Mutational analysis of a nanobody designed against an antibiotic biosynthesis monooxygenase

The target was an antibiotic biosynthesis monooxygenase from Rhodanobacteraceae, possibly a single domain of the protein. The site comprised a helical surface and the neighboring strands. Every structure described here was a computational model, and every binding outcome was a prediction from those models rather than a measurement.

Target sequence: MATALSVSPALSVFRIDRFTVPEKALGRFVAQLRQTQQALDLLPGCLQNLVLTQPAVEGAYGVMTVVEWADEDAFVEARAVMRRTYDEVSFDPMAFMTELGVTADMGTYHRLIGM

Starting nanobody sequence: QVQLVESGGGLVQAGGSLRLSCAASGRTFSLSDMGWFRQAQGKEREFVATIYLSVGRAYYTNSVKGRFTISRDDATNTVYLQMNSLKPEDTAIYYCAAQRNNSWFILDSESDASYWGQGTQVTVSS

Computed backbone of the complex, before any changes:
């Protein structure tokens, strides 16, 4: 049975997060990020999951995650699942990033229609 | 840069209903979720309900499922909490909260709220 996850590009939701990560914190940050992104890969409606890096500038690395969700419902459910997952292991991502000196620019995007 | 103003609290007998309103003003485009928390006297503030503004998906704490309904009116930037079959243990100050679209999670914890209202008292008499 072919799994035909035919997803209209107009319905996709992209969650794009850009992190500035101090060099000393890179190992710890990436280890946690890998766990998060692997969990997202397994969720319904995750169509694409990229972890990108940028060369260090003045002791800090750029890290960007790009995750494409099939639609808004898939995106919202993923956020709820991640909440439950992090609560189960008592993980606070805001406290974690603050401790490491990581800053983040997080956003939700859609395709520009007619491109 | 967002202000939240609650209304609709009051005194009601057990089994009764109330509808709370929360009007948002300011940079409301940046909000992803709005919701309600409550704090009974002598207790910690707890999650009640949240709604994801783009699609209207709602989430509730277990003790209010089936009795409370959260909804939104995008034209007026207002979120409502319809509270039915009220019980004395629902007595609390109810707070509206909102979250910017820069969080990893839905708004179901105090630490995820970016903005808070001043609260409105709900008292359910037996």
């Amino acid at each position: 049975m072919a799994t035909a996850l035919s997803v209209s590009p107009a319905l996709s939701v992209f969650r794009i997060d850009r992190f500035t990560v101090p060099e000393k914190a890179l190992g710890r940050f990436v280890a946690q990020l890998r766990q998060t992104q692997q969990a997202l890969d397994l969720l319904p409606g995750c169509l694409q999951n990229l972890v990108l890096t940028q060369p260090a500038v003045e002791g800090a690395y750029g890290v960007m995650t790009v995750v494409e969700w099939a639609d808004e419902d898939a995106f919202v459910e993923a956020r709820a699942v991640m909440r439950r997952t992090y609560d189960e292991v008592s993980f606070d991502p805001m406290a974690f990033m603050t401790e490491l000196g990581v800053t983040a620019d997080m956003g939700t995007y859609h395709r520009l229609i007619g491109m | 840069q967002v202000q939240l103003v609650e209304s609709g609290g009051g005194l009601v007998q057990a089994g009764g209903s109330l509808r709370l309103s929360c009007a948002a003003s300011g940079r409301t485009f940046s909000l992803s979720d709005m919701g309600w928390f409550r704090q009974a006297q002598g207790k910690e503030r707890e999650f009640v309900a949240t709604i994801y503004l783009s699609v209207g998906r709602a989430y509730y704490t277990n003790s209010v499922k089936g009795r409370f309904t959260i909804s939104r009116d995008d034209a007026t930037n207002t979120v409502y909490l319809q509270m039915n079959s009220l019980k004395p243990e629902d007595t609390a100050i109810y707070y509206c909260a909102a979250q910017r679209n820069n969080s990893w999670f839905i708004l179901d914890s105090e630490s995820d709220a970016s903005y808070w209202g001043q609260g409105t008292q709900v008292t359910v008499s037996s």

Residues were numbered sequentially along each chain, without an antibody numbering scheme. Initially, the nanobody's CDR1 and CDR2 loops met the target helix around E72 to A80, while CDR3 reached further along it and onto the strands. Each trial made one mutation in the parent sequence, the best nanobody up to that point, and was compared with it.

Trial 1 tested F105→Y in CDR3, where the phenylalanine packed against target M82, R83, Y86 and P93 and its backbone hydrogen-bonded to R79. The mutation was predicted to be deleterious. No reliable binding geometry emerged, but this largely nonpolar pocket may have had little room for a hydroxyl.

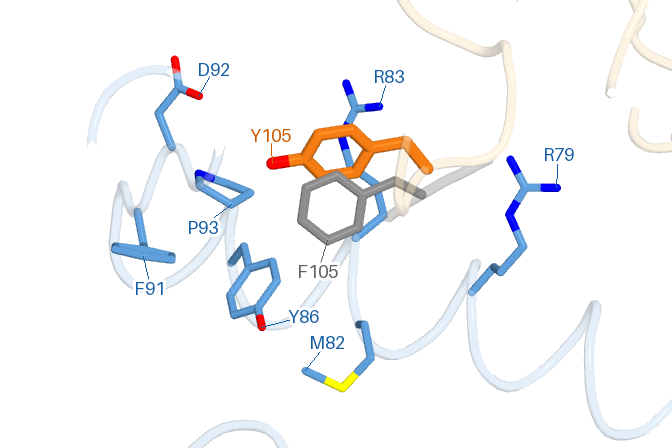
F105→Y near target M82, R83, Y86 and P93, with the old side chain gray, the new one orange and target residues blue. Each close-up shows one of several predicted models, with close polar atoms joined by dashes; a bond that most other predictions lack is treated as absent in the text.

In trial 2, D33→E lengthened a CDR1 side chain that formed a salt bridge with target R79. Predicted binding was weaker, and the variant could not be placed with confidence. Since the charge was unchanged, the pairing probably depended on the shorter reach of aspartate.

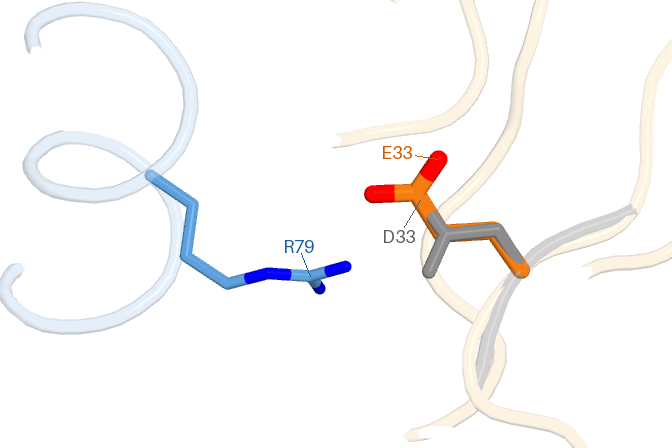
D33→E beside target R79, with the variant superimposed on the earlier design's pose.

Trial 3 introduced Y52→G in CDR2, removing a ring that rested on target F75 and V76. This was predicted to be deleterious, and the complex was poorly defined. Glycine presumably left that hydrophobic patch uncovered and loosened the loop.

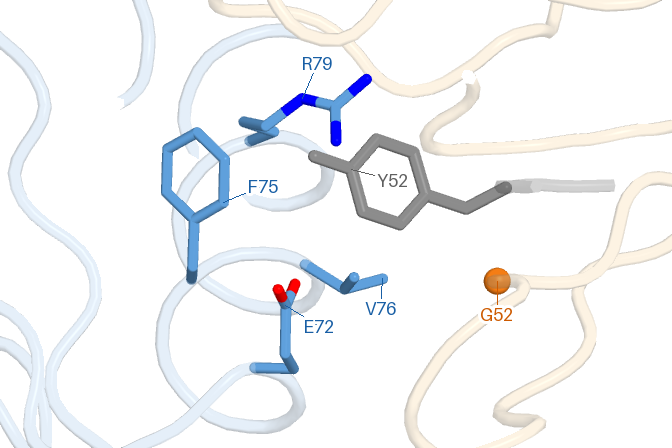
Y52→G near target E72, F75 and V76.

Binder I106, in CDR3, lay against target R79 and A80, and trial 4 examined I106→Y. The variant had weaker predicted binding and no dependable pose. A bulky ring may have fitted poorly so close to the helix.

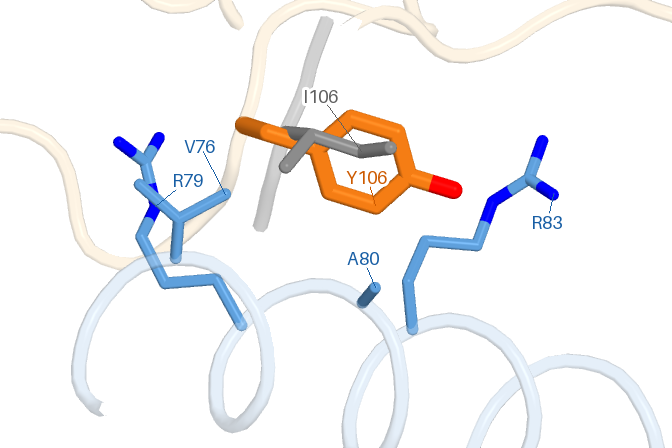
I106→Y near target R79, A80 and R83.

Trial 5 placed F105→N in the pocket of target M82, R83, Y86 and P93 that the phenylalanine filled. The substitution was predicted to be deleterious. Its contacts were unresolved, although a small polar amide would be expected to replace little of the ring's packing.

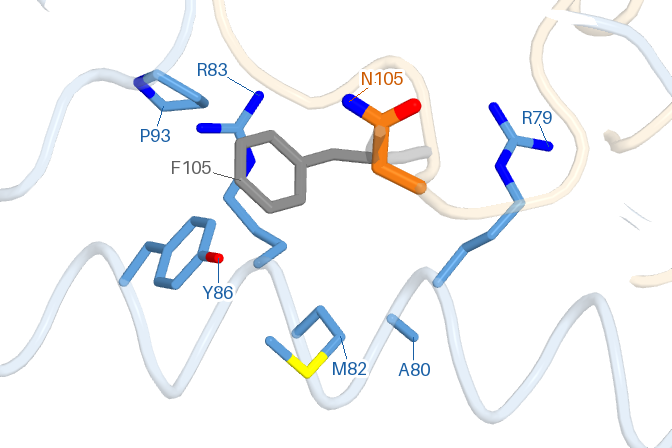
F105→N among target M82, R83, Y86 and P93, with the variant overlaid on the earlier design's pose.

Y52→F, in trial 6, removed only the hydroxyl from the ring lying on target F75 and V76. Predicted binding weakened, and the model gave no trustworthy arrangement. The hydroxyl therefore seemed to matter, perhaps through a polar interaction with nearby target E72.

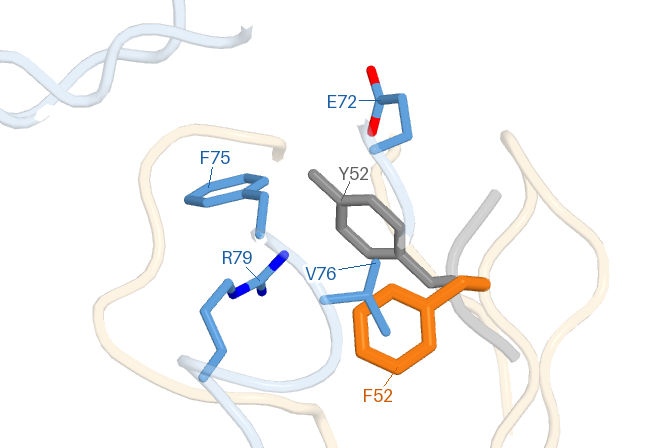
Y52→F beside target E72, F75 and V76.

Trial 7 tested N101→D at a CDR3 position that only grazed target M106, G107 and T108. The mutation was predicted to be beneficial and entered the parent sequence. The aspartate made no persistent target contact, so contacts did not explain the gain, though longer-range attraction to target R15 was possible.

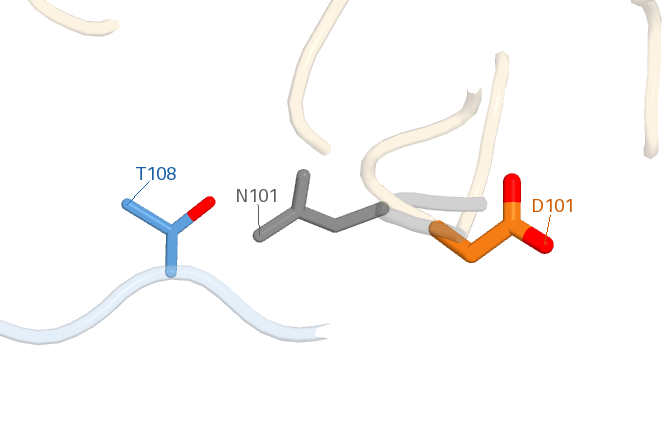
N101→D near target T108.

In trial 8, N102→S shortened the next CDR3 residue, which lightly touched target R15 and M106. Predicted binding was weaker, with an uncertain pose. The asparagine may have supported the loop's shape or reached the strand in a way serine could not.

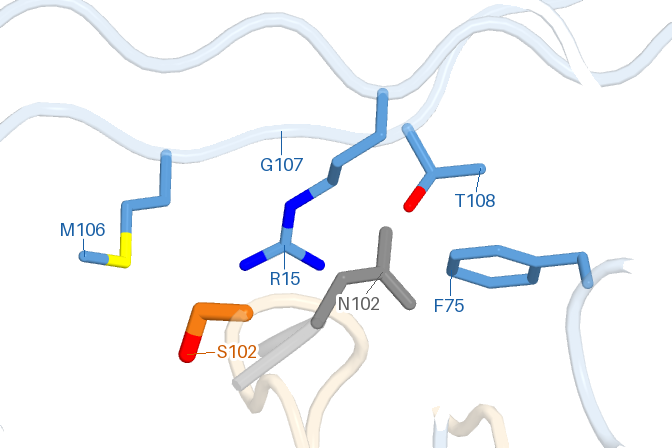
N102→S near target R15, M106 and G107.

Trial 9 applied I106→S to the side chain packed on target R79 and A80. This was predicted to be strongly deleterious, and no convincing complex was obtained. Together with the tyrosine result, it suggested a need for a medium-sized nonpolar residue.

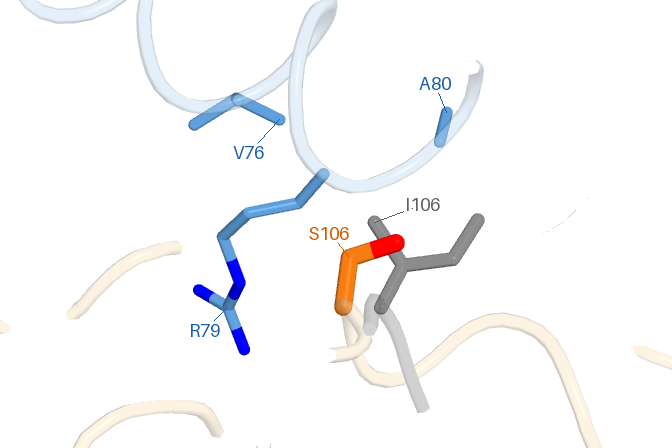
I106→S near target V76, R79 and A80.

Trial 10 made S32→I in CDR1, where serine had only marginal contact with target R79. Predicted binding was much stronger, and the mutation was retained. The isoleucine packed on target F75 and R79, while binder D101 gained a salt bridge to R15, packing on G107 and a hydrogen bond to the T108 backbone. The added nonpolar surface may have seated the nanobody so that CDR3 engaged the strands better.

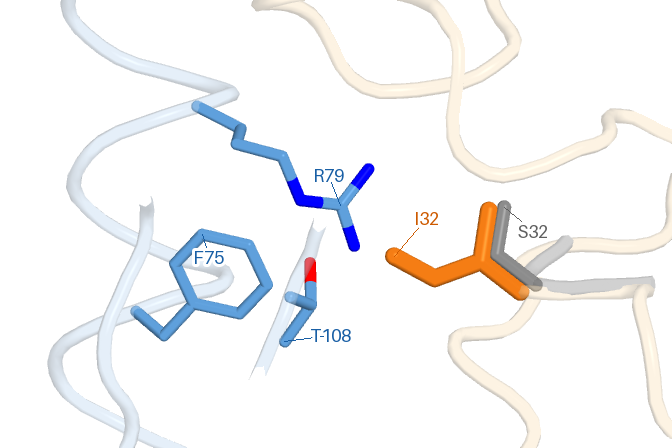
S32→I near target F75, R79 and T108.

In trial 11, S54→R replaced a CDR2 serine that touched and hydrogen-bonded to target E72. The change was predicted to be beneficial and was carried forward. Arginine formed a salt bridge with E72 and extended to target H110, packing against it and forming a hydrogen bond. Both charge and reach probably helped.

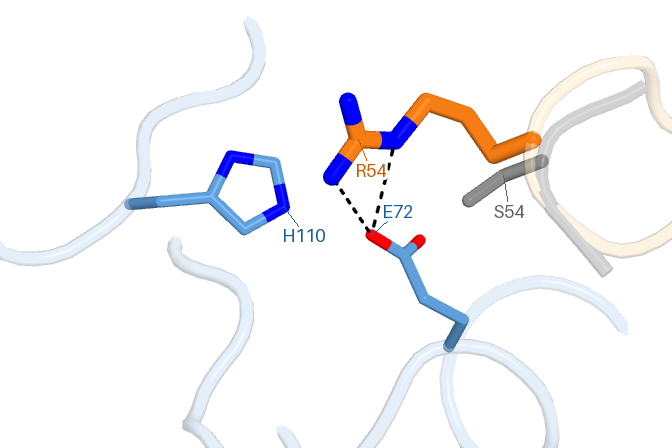
S54→R with target E72 and H110.

Trial 12 examined Y52→L, at a stage when the tyrosine hydrogen-bonded to target E72 and packed on E72, F75 and V76. Predicted binding was far weaker, and the pose was unreliable. Leucine offered neither ring nor hydroxyl, and the substitutions at this position together implied that both were useful.

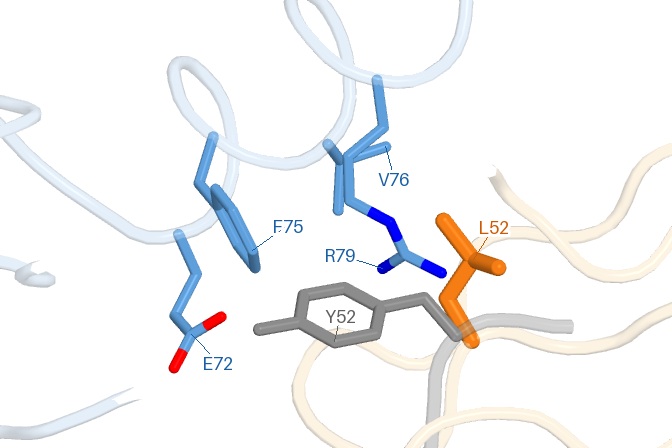
Y52→L near target E72, F75 and V76.

Binder V55, in CDR2, rested against target E72 and underwent V55→Q in trial 13. The mutation was predicted to be deleterious, even though glutamine kept that contact and added a hydrogen bond to target D73. The contacts did not account for the loss; the compact valine may have suited the loop better.

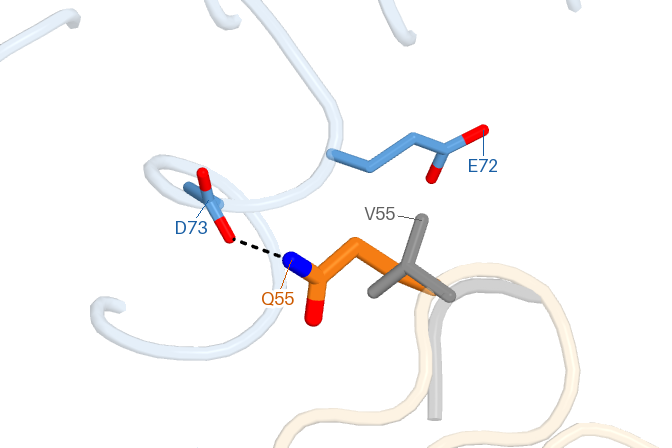
V55→Q beside target E72 and D73.

Trial 14 introduced R100→G at a CDR3 position with no stable target contact. Predicted binding was stronger, and the variant became the parent sequence. Glycine made no lasting contact either, but binder N102 now packed on target M106 and hydrogen-bonded to its backbone, and binder R54 hydrogen-bonded to target T108. Meanwhile, the R54 salt bridge to E72 and the packing of binder I32 on F75 and R79 were lost. The benefit was probably indirect, perhaps from a more flexible CDR3 or less positive charge facing an arginine-rich site.

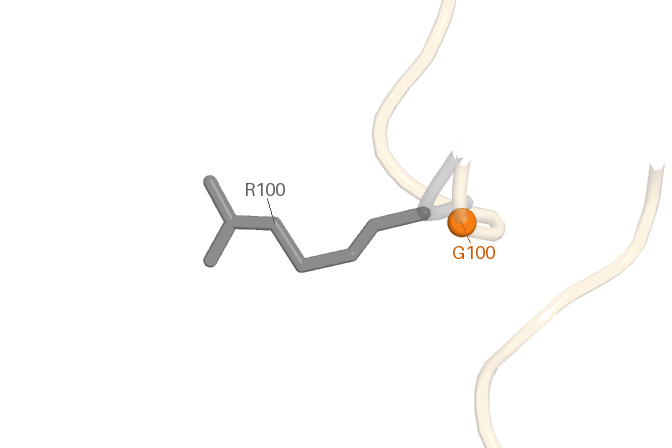
R100→G, with no target residue close enough to be drawn.

In trial 15, Q99→K altered a CDR3 glutamine that by then only brushed target R79. A strongly deleterious effect was predicted. The lysine put a positive charge beside R79, making repulsion the likely cause. Binder D101 and W104 gained contacts with target R15, but binder Y52 lost its packing on F75, and the hydrogen bonds from binder R54 and N102 to the strand disappeared.

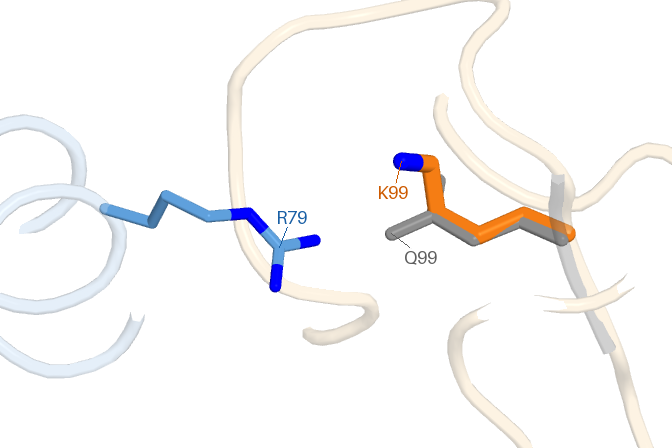
Q99→K beside target R79.

Trial 16 tested R54→Q, where the arginine packed on target E72 and hydrogen-bonded to T108. Predicted binding became much weaker. Glutamine still touched E72 but lacked the T108 bond, and binder N102 lost its hold on target M106, although binder W104 gained a hydrogen bond to target D17. Like serine, glutamine was probably too short to link helix and strand, and it had no charge to complement E72.

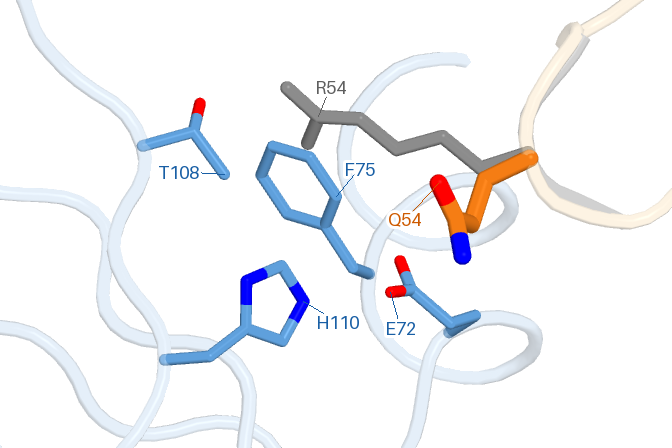
R54→Q near target E72, T108 and H110.

S103→V, in trial 17, changed a CDR3 residue whose backbone hydrogen-bonded to target R15. It was predicted to be deleterious. That bond persisted, leaving the loss unexplained by contacts, though a branched side chain may have strained the loop.

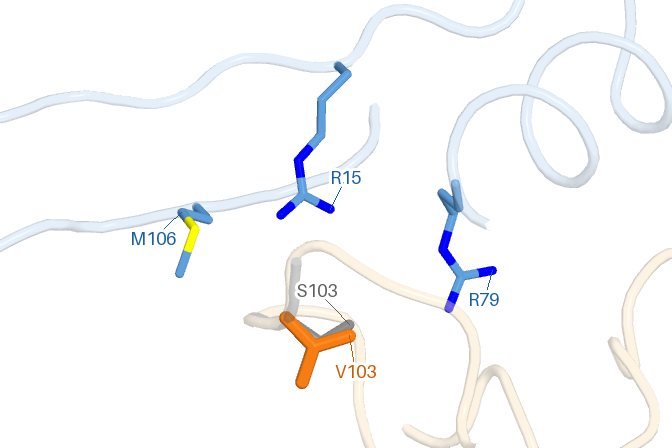
S103→V near target R15, R79 and M106.

Trial 18 made F105→V at the ring packed among target M82, R83, Y86 and P93. The variant showed far weaker predicted binding. Valine kept the backbone bond to R79 and most of the packing partners but no longer reached P93. Binder R54 and N102 also lost their hydrogen bonds to the strand, and new contacts elsewhere, including binder W104 with target D17, did not compensate. The pocket appeared to prefer a full, nonpolar aromatic ring.

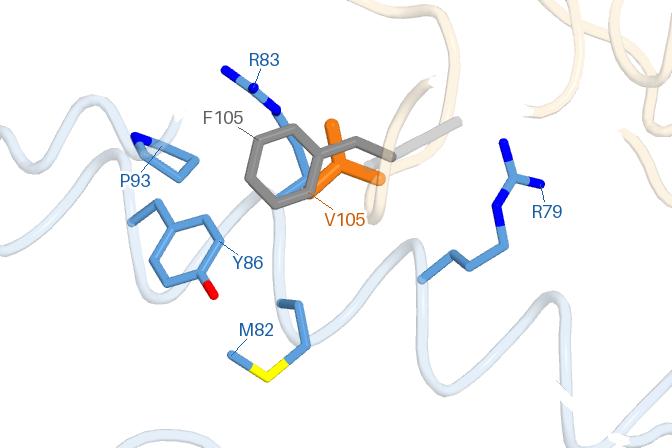
F105→V among target M82, R83, Y86 and P93.

The best design was that of trial 14, carrying S32→I/S54→R/R100→G/N101→D. Its predicted binding was much stronger than that of the starting nanobody, and its interface was modeled with confidence.

Final nanobody sequence: QVQLVESGGGLVQAGGSLRLSCAASGRTFSLIDMGWFRQAQGKEREFVATIYLRVGRAYYTNSVKGRFTISRDDATNTVYLQMNSLKPEDTAIYYCAAQGDNSWFILDSESDASYWGQGTQVTVSS

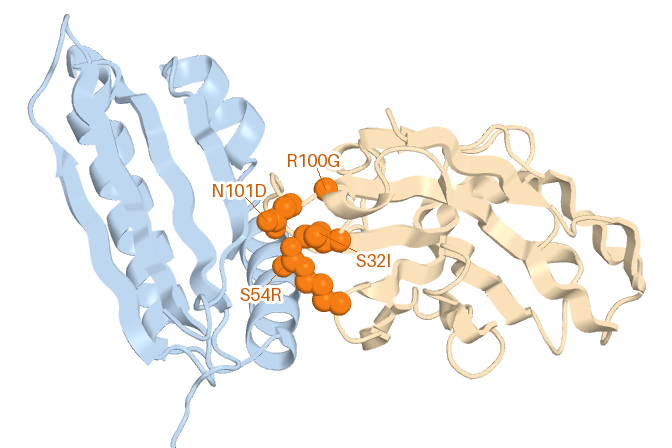
The final complex, with the target pale blue, the nanobody pale orange and side chains that differ from the start shown as orange spheres.

Overall, the predictions favored a hydrophobic center with well-matched polar partners around it. On the binder, they favored phenylalanine at 105 for the pocket at target M82, Y86 and P93, isoleucine at 106 against R79 and A80, and tyrosine at 52 for E72, F75 and V76. Around these, they preferred the short acid D33 for target R79, the long basic R54 between E72 and T108, a compact V55, and D101, N102 and S103 along the strands. Binder I32 and G100 were also favored, although neither had steady target contacts in the final model.

Several other binder residues contributed to the modeled interface but were not varied. W104 packed on target F19, P93, M97 and M106, R57 paired with D73 and E77, Y59 met V76, E77 and A80, and D108 and D112 paired with R83. The predictions disfavored a positive charge at binder position 99 next to target R79, a longer acid at 33, and smaller or more polar replacements for the central packing residues, where even adding or removing a hydroxyl was costly.